Mutating a minibinder against ribosomal RNA large subunit methyltransferase H

The target was ribosomal RNA large subunit methyltransferase H from Burkholderia ambifaria, an enzyme that methylates ribosomal RNA.

Target sequence: MKLFILAVGHKMPGWIASGFDEYTKRMPPELRIELREIKPELRSGGRSAESVMAAERQKIEAALPKGARIVALDERGRDWTTMQLAQALPAWQQDGRDVAFVIGGADGLDPELKARADVLLRISSMTLPHGMVRVLLAEQLYRAWSITQNHPYHRA

Its site was made mostly of loops, including the stretches H10 to P13, K39 to S44, G104 to A106 and R122 to P129, along with helical residues such as W15, H130 and V133. The binder was a 66-residue minibinder that met this surface with its second and third helices and its C-terminal tail.

Starting binder: SKLERLAKDAEEAIENFDGPENVEEVIEALEELLIELEKDPDFKEEAENVDDYIAEYYNEYVYVKV

The two are predicted to dock like this:
């Protein structure tokens, strides 16, 4: 099983790139994380949020691994604890499908993509800088794995 | 020129920037400038710099809930 993060946004500032890499580099070979960045759509010219999200959806769909389990990040998604994420990892490994986490742009994910997702996941009820979402996701994936290994990184 | 006007508009949007409430205005002004710069290969370096500014504002000052 391979983990993918499909994220709208590119050209991350160094502190975001370093933070993301810090946690992805710690992942074991059986849970390697591959980042696929999606260039944000232009917002100028009075484009509606719906138009931007639909165009970004097309790019996301083109980048999705075939047959992958889609975990879409959304504020209306399931409010999982770290322990629930840690329980999901072994279950997904047994299923054998690759897993793609999808992070939308400034307006969120297109409803059509959310409707086809296998899981809608909420990371936090807090407001975050957009570029920071991928850092938090990478940290939580490493933390979830560390729990499955009884690694001292996580303290319950 | 159109380019001079768009550059001035982007400078004004940046000067008026007051955080996440104004970030859309900055991004849109920079995008209009980028589109115009990309029409002329002589401005390739300037276009790349403008795209870097767009990404900086987008990644740090566009706020989301997920």
């Amino acid at each position: 099983m391979k983990l993918f993060i499909l994220a709208v946004g590119h050209k991350m500032p160094g502190w975001i790139a370093s933070g993301f890499d810090e946690y992805t580099k710690r992942m074991p070979p059986e849970l390697r994380i591959e980042l696929r960045e999606i260039k944000p759509e232009l917002r100028s010219g009075g484009r509606s949020a719906e138009s931007v999200m639909a165009a970004e959806r097309q790019k996301i769909e083109a980048a999705l691994p075939k047959g992958a389990r889609i975990v879409a990040l959304d504020e209306r998604g399931r409010d999982w604890t770290t322990m629930q994420l840690a329980q999901a990892l072994p279950a997904w490994q047994q299923d054998g499908r690759d897993v793609a986490f999808v992070i939308g742009g400034a307006d969120g994910l297109d409803p059509e993509l959310k409707a086809r997702a296998d899981v809608l996941l909420r990371i936090s009820s807090m407001t975050l800088p957009h570029g920071m979402v991928r850092v938090l996701l990478a940290e939580q994936l490493y933390r979830a794995w560390s729990i499955t290994q009884n690694h001292p990184y996580h303290r319950a | 020129s159109k380019l001079e006007r768009l550059a001035k508009d982007a400078e004004e949007a940046i000067e008026n920037f007051d955080g996440p409430e104004n970030v859309e205005e900055v991004i849109e002004a920079l995008e209009e400038l980028l589109i115009e710069l990309e029409k002329d290969p002589d401005f390739k370096e300037e276009a790349e710099n403008v795209d870097d500014y767009i990404a900086e504002y987008y990644n740090e000052y566009v706020y989301v809930k997920v």

All structures and binding outcomes here were computed, and none was measured. Each variant added mutations to the best design so far, the incumbent, and was compared with it. Mutations always refer to the binder.

Predicted affinity for the N49R, D51E, V64I variant stayed about the same. In the tail, I64 kept the valine's contacts and also reached target V133. On helix 3, the longer acid at 51 traded a salt bridge with target K11 for one with K39, while position 49 had no lasting contact either way. The starting design remained the incumbent.

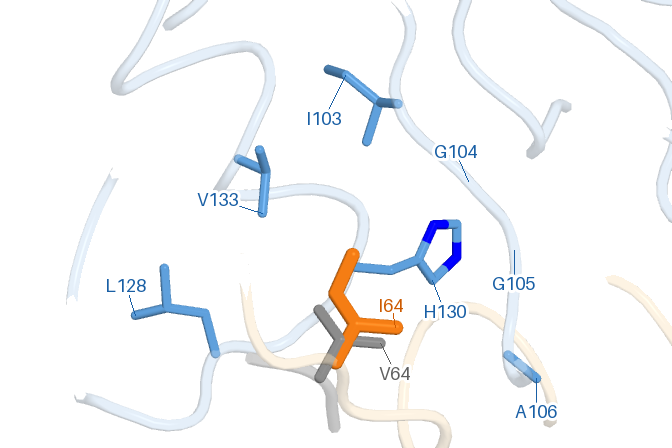
V64I near target A106, L128, H130 and V133, with the old side chain gray, the new one orange and target residues blue. Throughout, dashed lines are the polar contacts of just the one model drawn; the text counts only contacts that most of the models share.

With E32L, D52W and V62T installed, the binder was predicted to be roughly equivalent, so they were not kept. W52 lay against target K11 in place of a salt bridge, and L32 lost a faint contact with target S44. T62 kept the tail's backbone hydrogen bond to target H130 and rested on A106 and H130. Threonine is branched like valine, which may explain the tolerance.

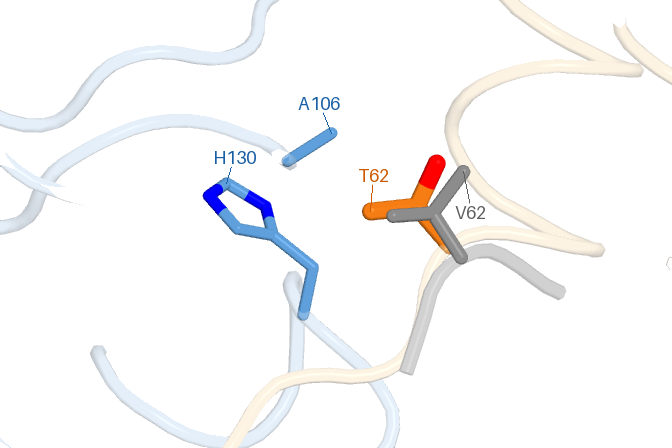
V62T beside target A106 and H130.

Introducing E31L, D52E and K65L gave a large decline in predicted binding. On helix 2, E31 had hydrogen bonded to the backbone of target R43 and S44 and to the serine itself. Leucine still touched that loop but could make none of those bonds, a plausible cause of the drop. However, the salt bridges from binder 52 to target K11 and binder E24 to target R43 also vanished. L65's added contacts with target S125 and M126 evidently did not compensate.

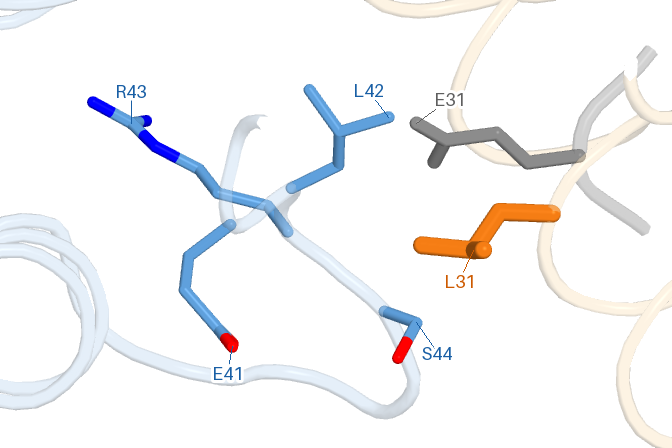
E31L against target L42, R43 and S44.

Next came E60L, Y63E and V64I, and the predicted outcome was a gain of affinity. L60, late in helix 3, sat on target P13 and W15 as the glutamate had, and a hydrocarbon side chain probably suited those nonpolar rings better. E63 kept only T127 of the tyrosine's target partners, losing L128 and P129. I64 lost target A106 but held its backbone bond to L128. No mutation was isolated, and all three went into the new incumbent.

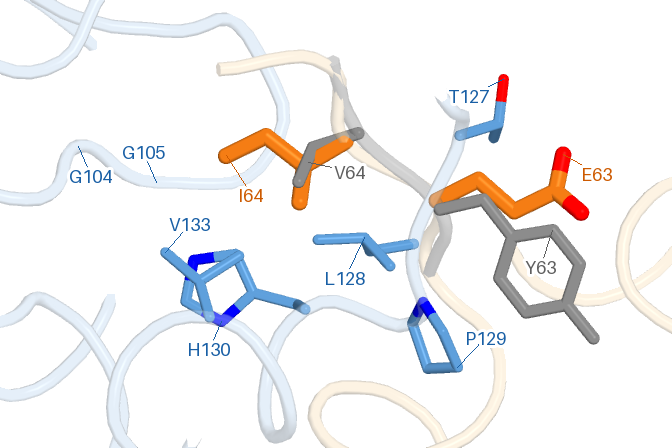
V64I and Y63E with target T127, L128, P129 and H130.

With Y58W, L60F and V62Q in place, the binder was predicted to underperform the incumbent badly. On helix 3, Y58 had nestled among target P40, A106 and H130 and hydrogen bonded to the A106 backbone. Tryptophan lost A106 and reached V8, G9 and G105. F60 came away from target P13 and W15, and Q62 lost side-chain contact with H130. The larger residues may simply have fitted poorly.

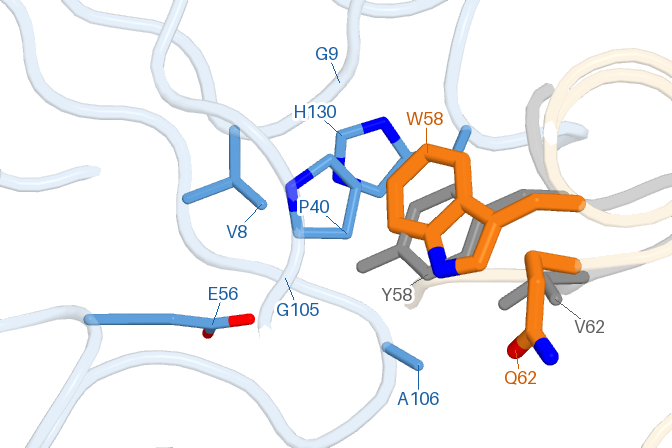
Y58W and V62Q among target V8, G9, P40, G105, A106 and H130.

The binder bearing E24I, Y58K and N59H was predicted to engage the target far less tightly than the incumbent. It could not be placed reliably, so its new contacts were unknown. The mutations removed the acid that paired with target R43, the ring at 58, and an asparagine that had lain on target M12 and hydrogen bonded to the H10 and K11 backbone. Any of these could have mattered.

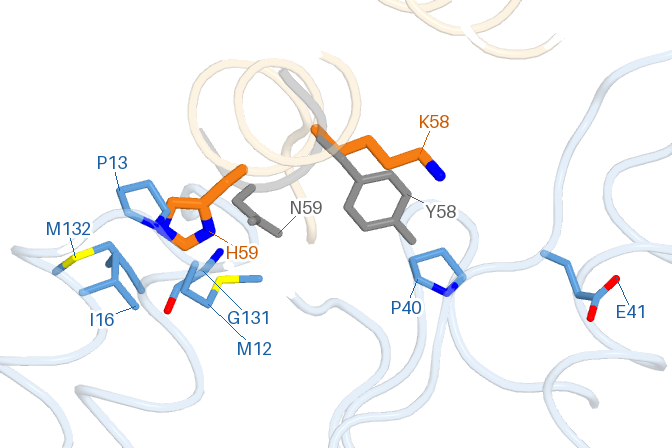
N59H and Y58K with target M12, P13, P40 and G131.

Predicted affinity for the E28Q, E48L, Y58F variant was essentially unchanged, and the incumbent stayed. F58 gave up the hydrogen bond to target A106 but retained P40 and H130 and added V8 and G9. That suggested a ring of this size mattered more than its hydroxyl. Q28 and L48 only grazed target S44 and K11, respectively.

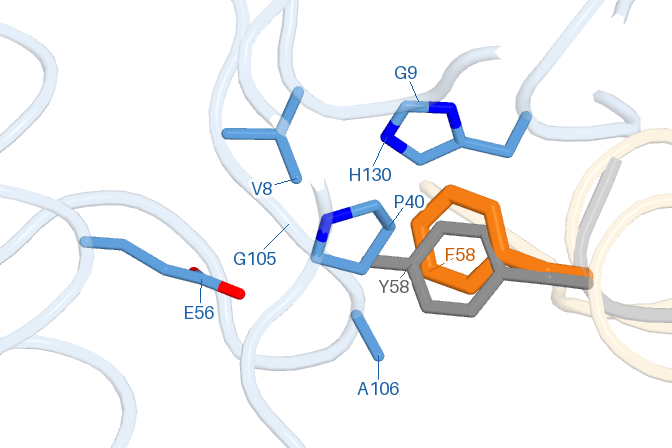
Y58F near target V8, G9, P40, A106 and H130.

With E24D, I27L and D51E installed, the model gave a superior binder, which became the incumbent. D24 preserved the salt bridge to target R43, and L27 brushed that arginine where isoleucine had made no consistent contact. E51 now paired with both target K11 and K39. Its extra reach looked useful, though D51E had also appeared in an earlier neutral variant and could not take the credit alone.

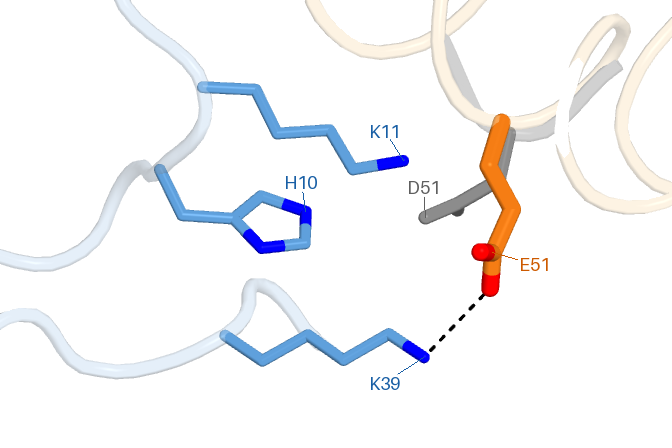
D51E with target H10, K11 and K39.

Introducing L3I, E28D and L34Y produced no real shift in predicted binding, and they were dropped. Y34 on helix 2 settled onto target L42, which the leucine had only skimmed, without evident benefit. Position 3 stayed off the interface, and D28 remained marginal at target S44.

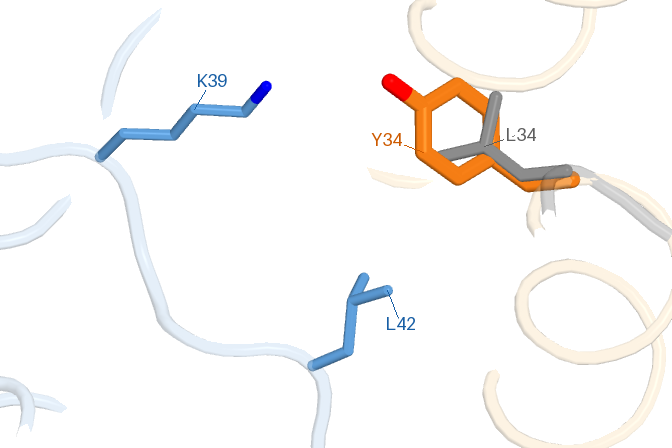
L34Y near target K39 and L42.

For V62S, I64H and V66D, the predicted outcome was a large loss of affinity. All three made the tail more polar. Terminal V66 had rested on target L73 and V133, with backbone hydrogen bonds to I123 and S124. Aspartate lost all of this and lay by target D74, another acid. S62 and H64 kept their backbone bonds, but S62 shed its packing and H64 moved from target H130 to V133. The tail seemed to need nonpolar bulk as well as backbone pairing.

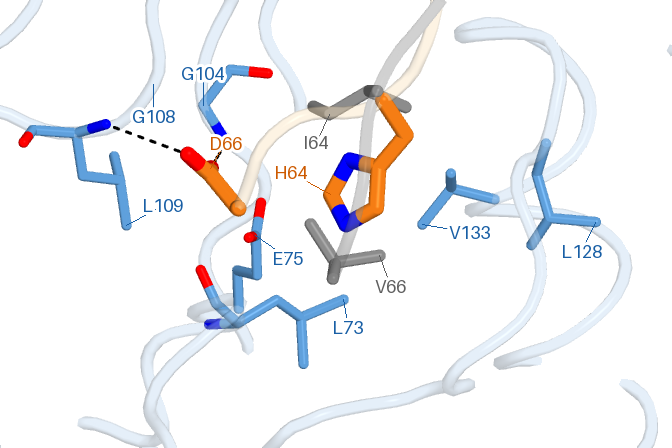
V66D and I64H with target L73, E75, L128 and V133.

With N16A, E51D and E56F in place, the binder was predicted to match the incumbent, which was retained. Binder positions 16 and 56 had no persistent target contact before or after. Returning to D51 gave up target K39 and kept K11, so reaching both lysines did not appear essential.

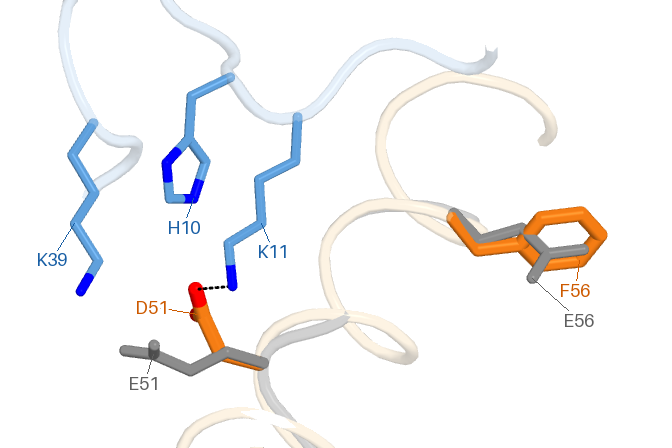
The binder's E51D and E56F, shown with target H10, K11 and K39.

The binder bearing L27M, E31F and I64F was expected to engage the target much less tightly. F31, like L31 before it, touched target L42 and S44 without the glutamate's hydrogen bonds, and M27 left target R43. F64 gained contacts with target I103, G104, G105 and V133. Whether that ring crowded the site or merely failed to offset the loss at 31 was unresolved.

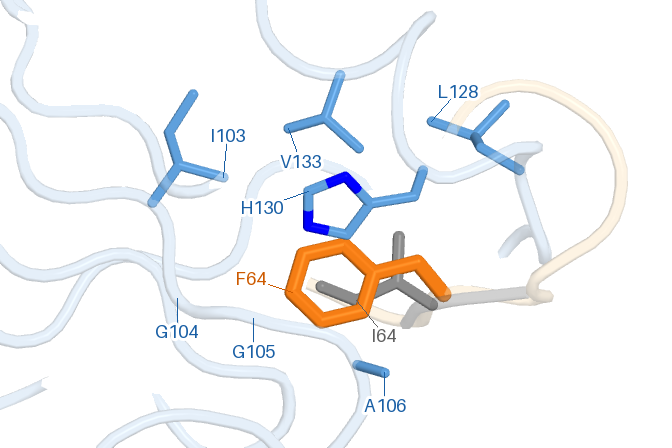
I64F among target I103, G104, G105, L128, H130 and V133.

Predicted affinity for the L3I, E51A, L60F variant fell sharply. A51 could form no salt bridge and scarcely reached target K11, while F60 held target W15 but lost P13. L3I made no contact and had appeared in a neutral variant, so suspicion fell on the missing charge, the ring at 60, or both.

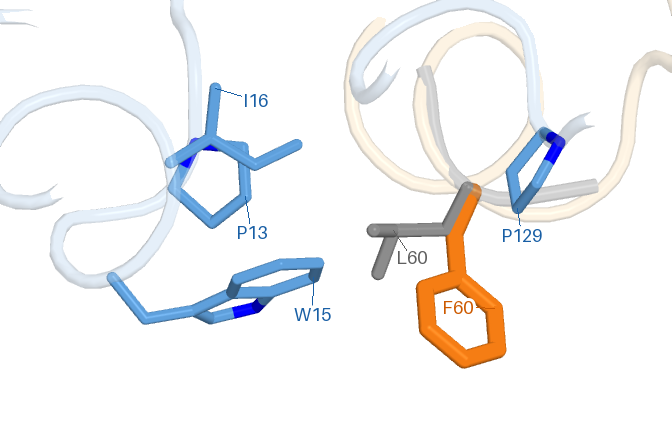
L60F beside target P13 and W15.

With L27G, E28I and Y58A installed, the binder was predicted to be greatly inferior. Alanine at 58 lost target P40 and A106 and only grazed H130, presumably leaving a gap where the ring had been. G27 lost a light contact with target R43, and glycine may also have destabilized helix 2. I28 made closer contact with target S44 than the glutamate had.

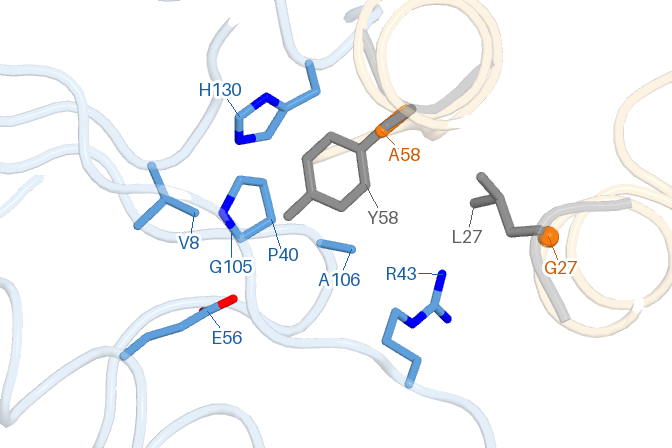
Y58A and L27G with target P40, R43, A106 and H130.

Introducing E31L, Y58W and V66F brought a steep decline in predicted binding. L31 again lacked the hydrogen bonds to the target loop, and binder D24 lost its salt bridge to target R43. W58 again exchanged target A106 for V8, G9 and G105. F66 preserved the valine's contacts and backbone bonds, so the other two were likelier causes, although F66 was never tested apart from them.

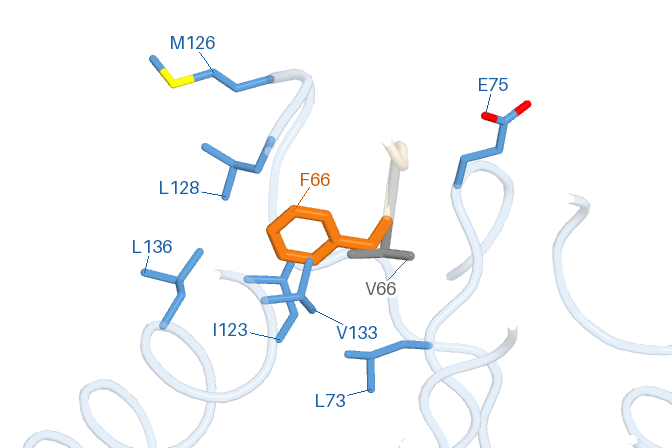
V66F near target L73, I123 and V133.

For E28Q, E32Q and K65N, the predicted outcome was no appreciable change in affinity, and the incumbent stood. N65 stayed against target E75 and added a hydrogen bond to T127. Q28 drew closer to target S44, while Q32 remained at its fringe. None of the original charges seemed necessary.

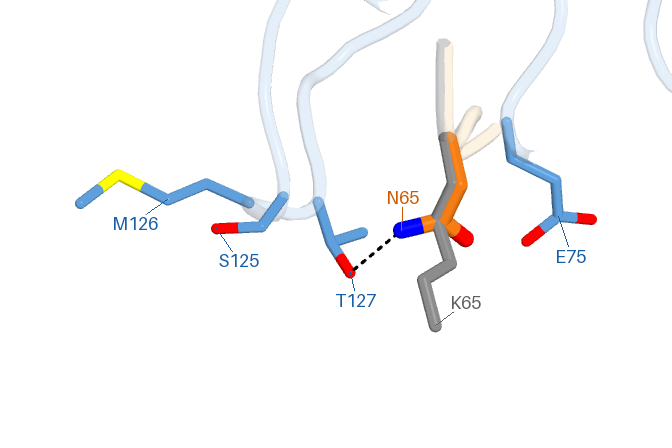
K65N with target E75 and T127.

The best design overall therefore carried E24D, I27L, D51E, E60L, Y63E and V64I. It was predicted to bind far better than the start, with a confidently modelled interface.

Final binder: SKLERLAKDAEEAIENFDGPENVDEVLEALEELLIELEKDPDFKEEAENVEDYIAEYYNLYVEIKV

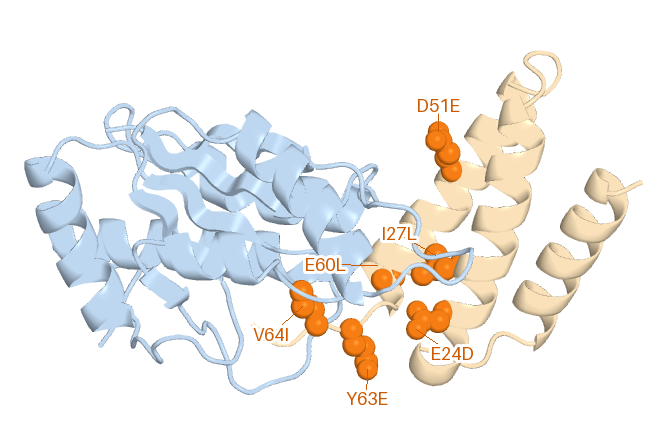
The final complex, with the target pale blue, the binder pale orange and side chains that differ from the start as orange spheres.

Because mutations came in groups, the preferences at single positions were inferences. On helix 2, the predictions favored glutamate at 31 to hydrogen bond with target R43 and S44, supported by an acid at 24. On helix 3, they favored an acid at 51 facing target K11, tyrosine or phenylalanine at 58 against target P40 and H130, the original asparagine at 59, and leucine at 60 on target P13 and W15. In the tail, they favored compact, branched side chains at 62, 64 and 66, with backbone pairing to target H130, L128, I123 and S124. Binder positions 28 and 32 looked permissive.

The predictions argued against hydrophobic replacements at 31, alanine at 51, tryptophan, lysine or alanine at 58, phenylalanine at 60, and making the tail's packing positions polar together. Extra contacts from bigger side chains did not by themselves improve predicted binding.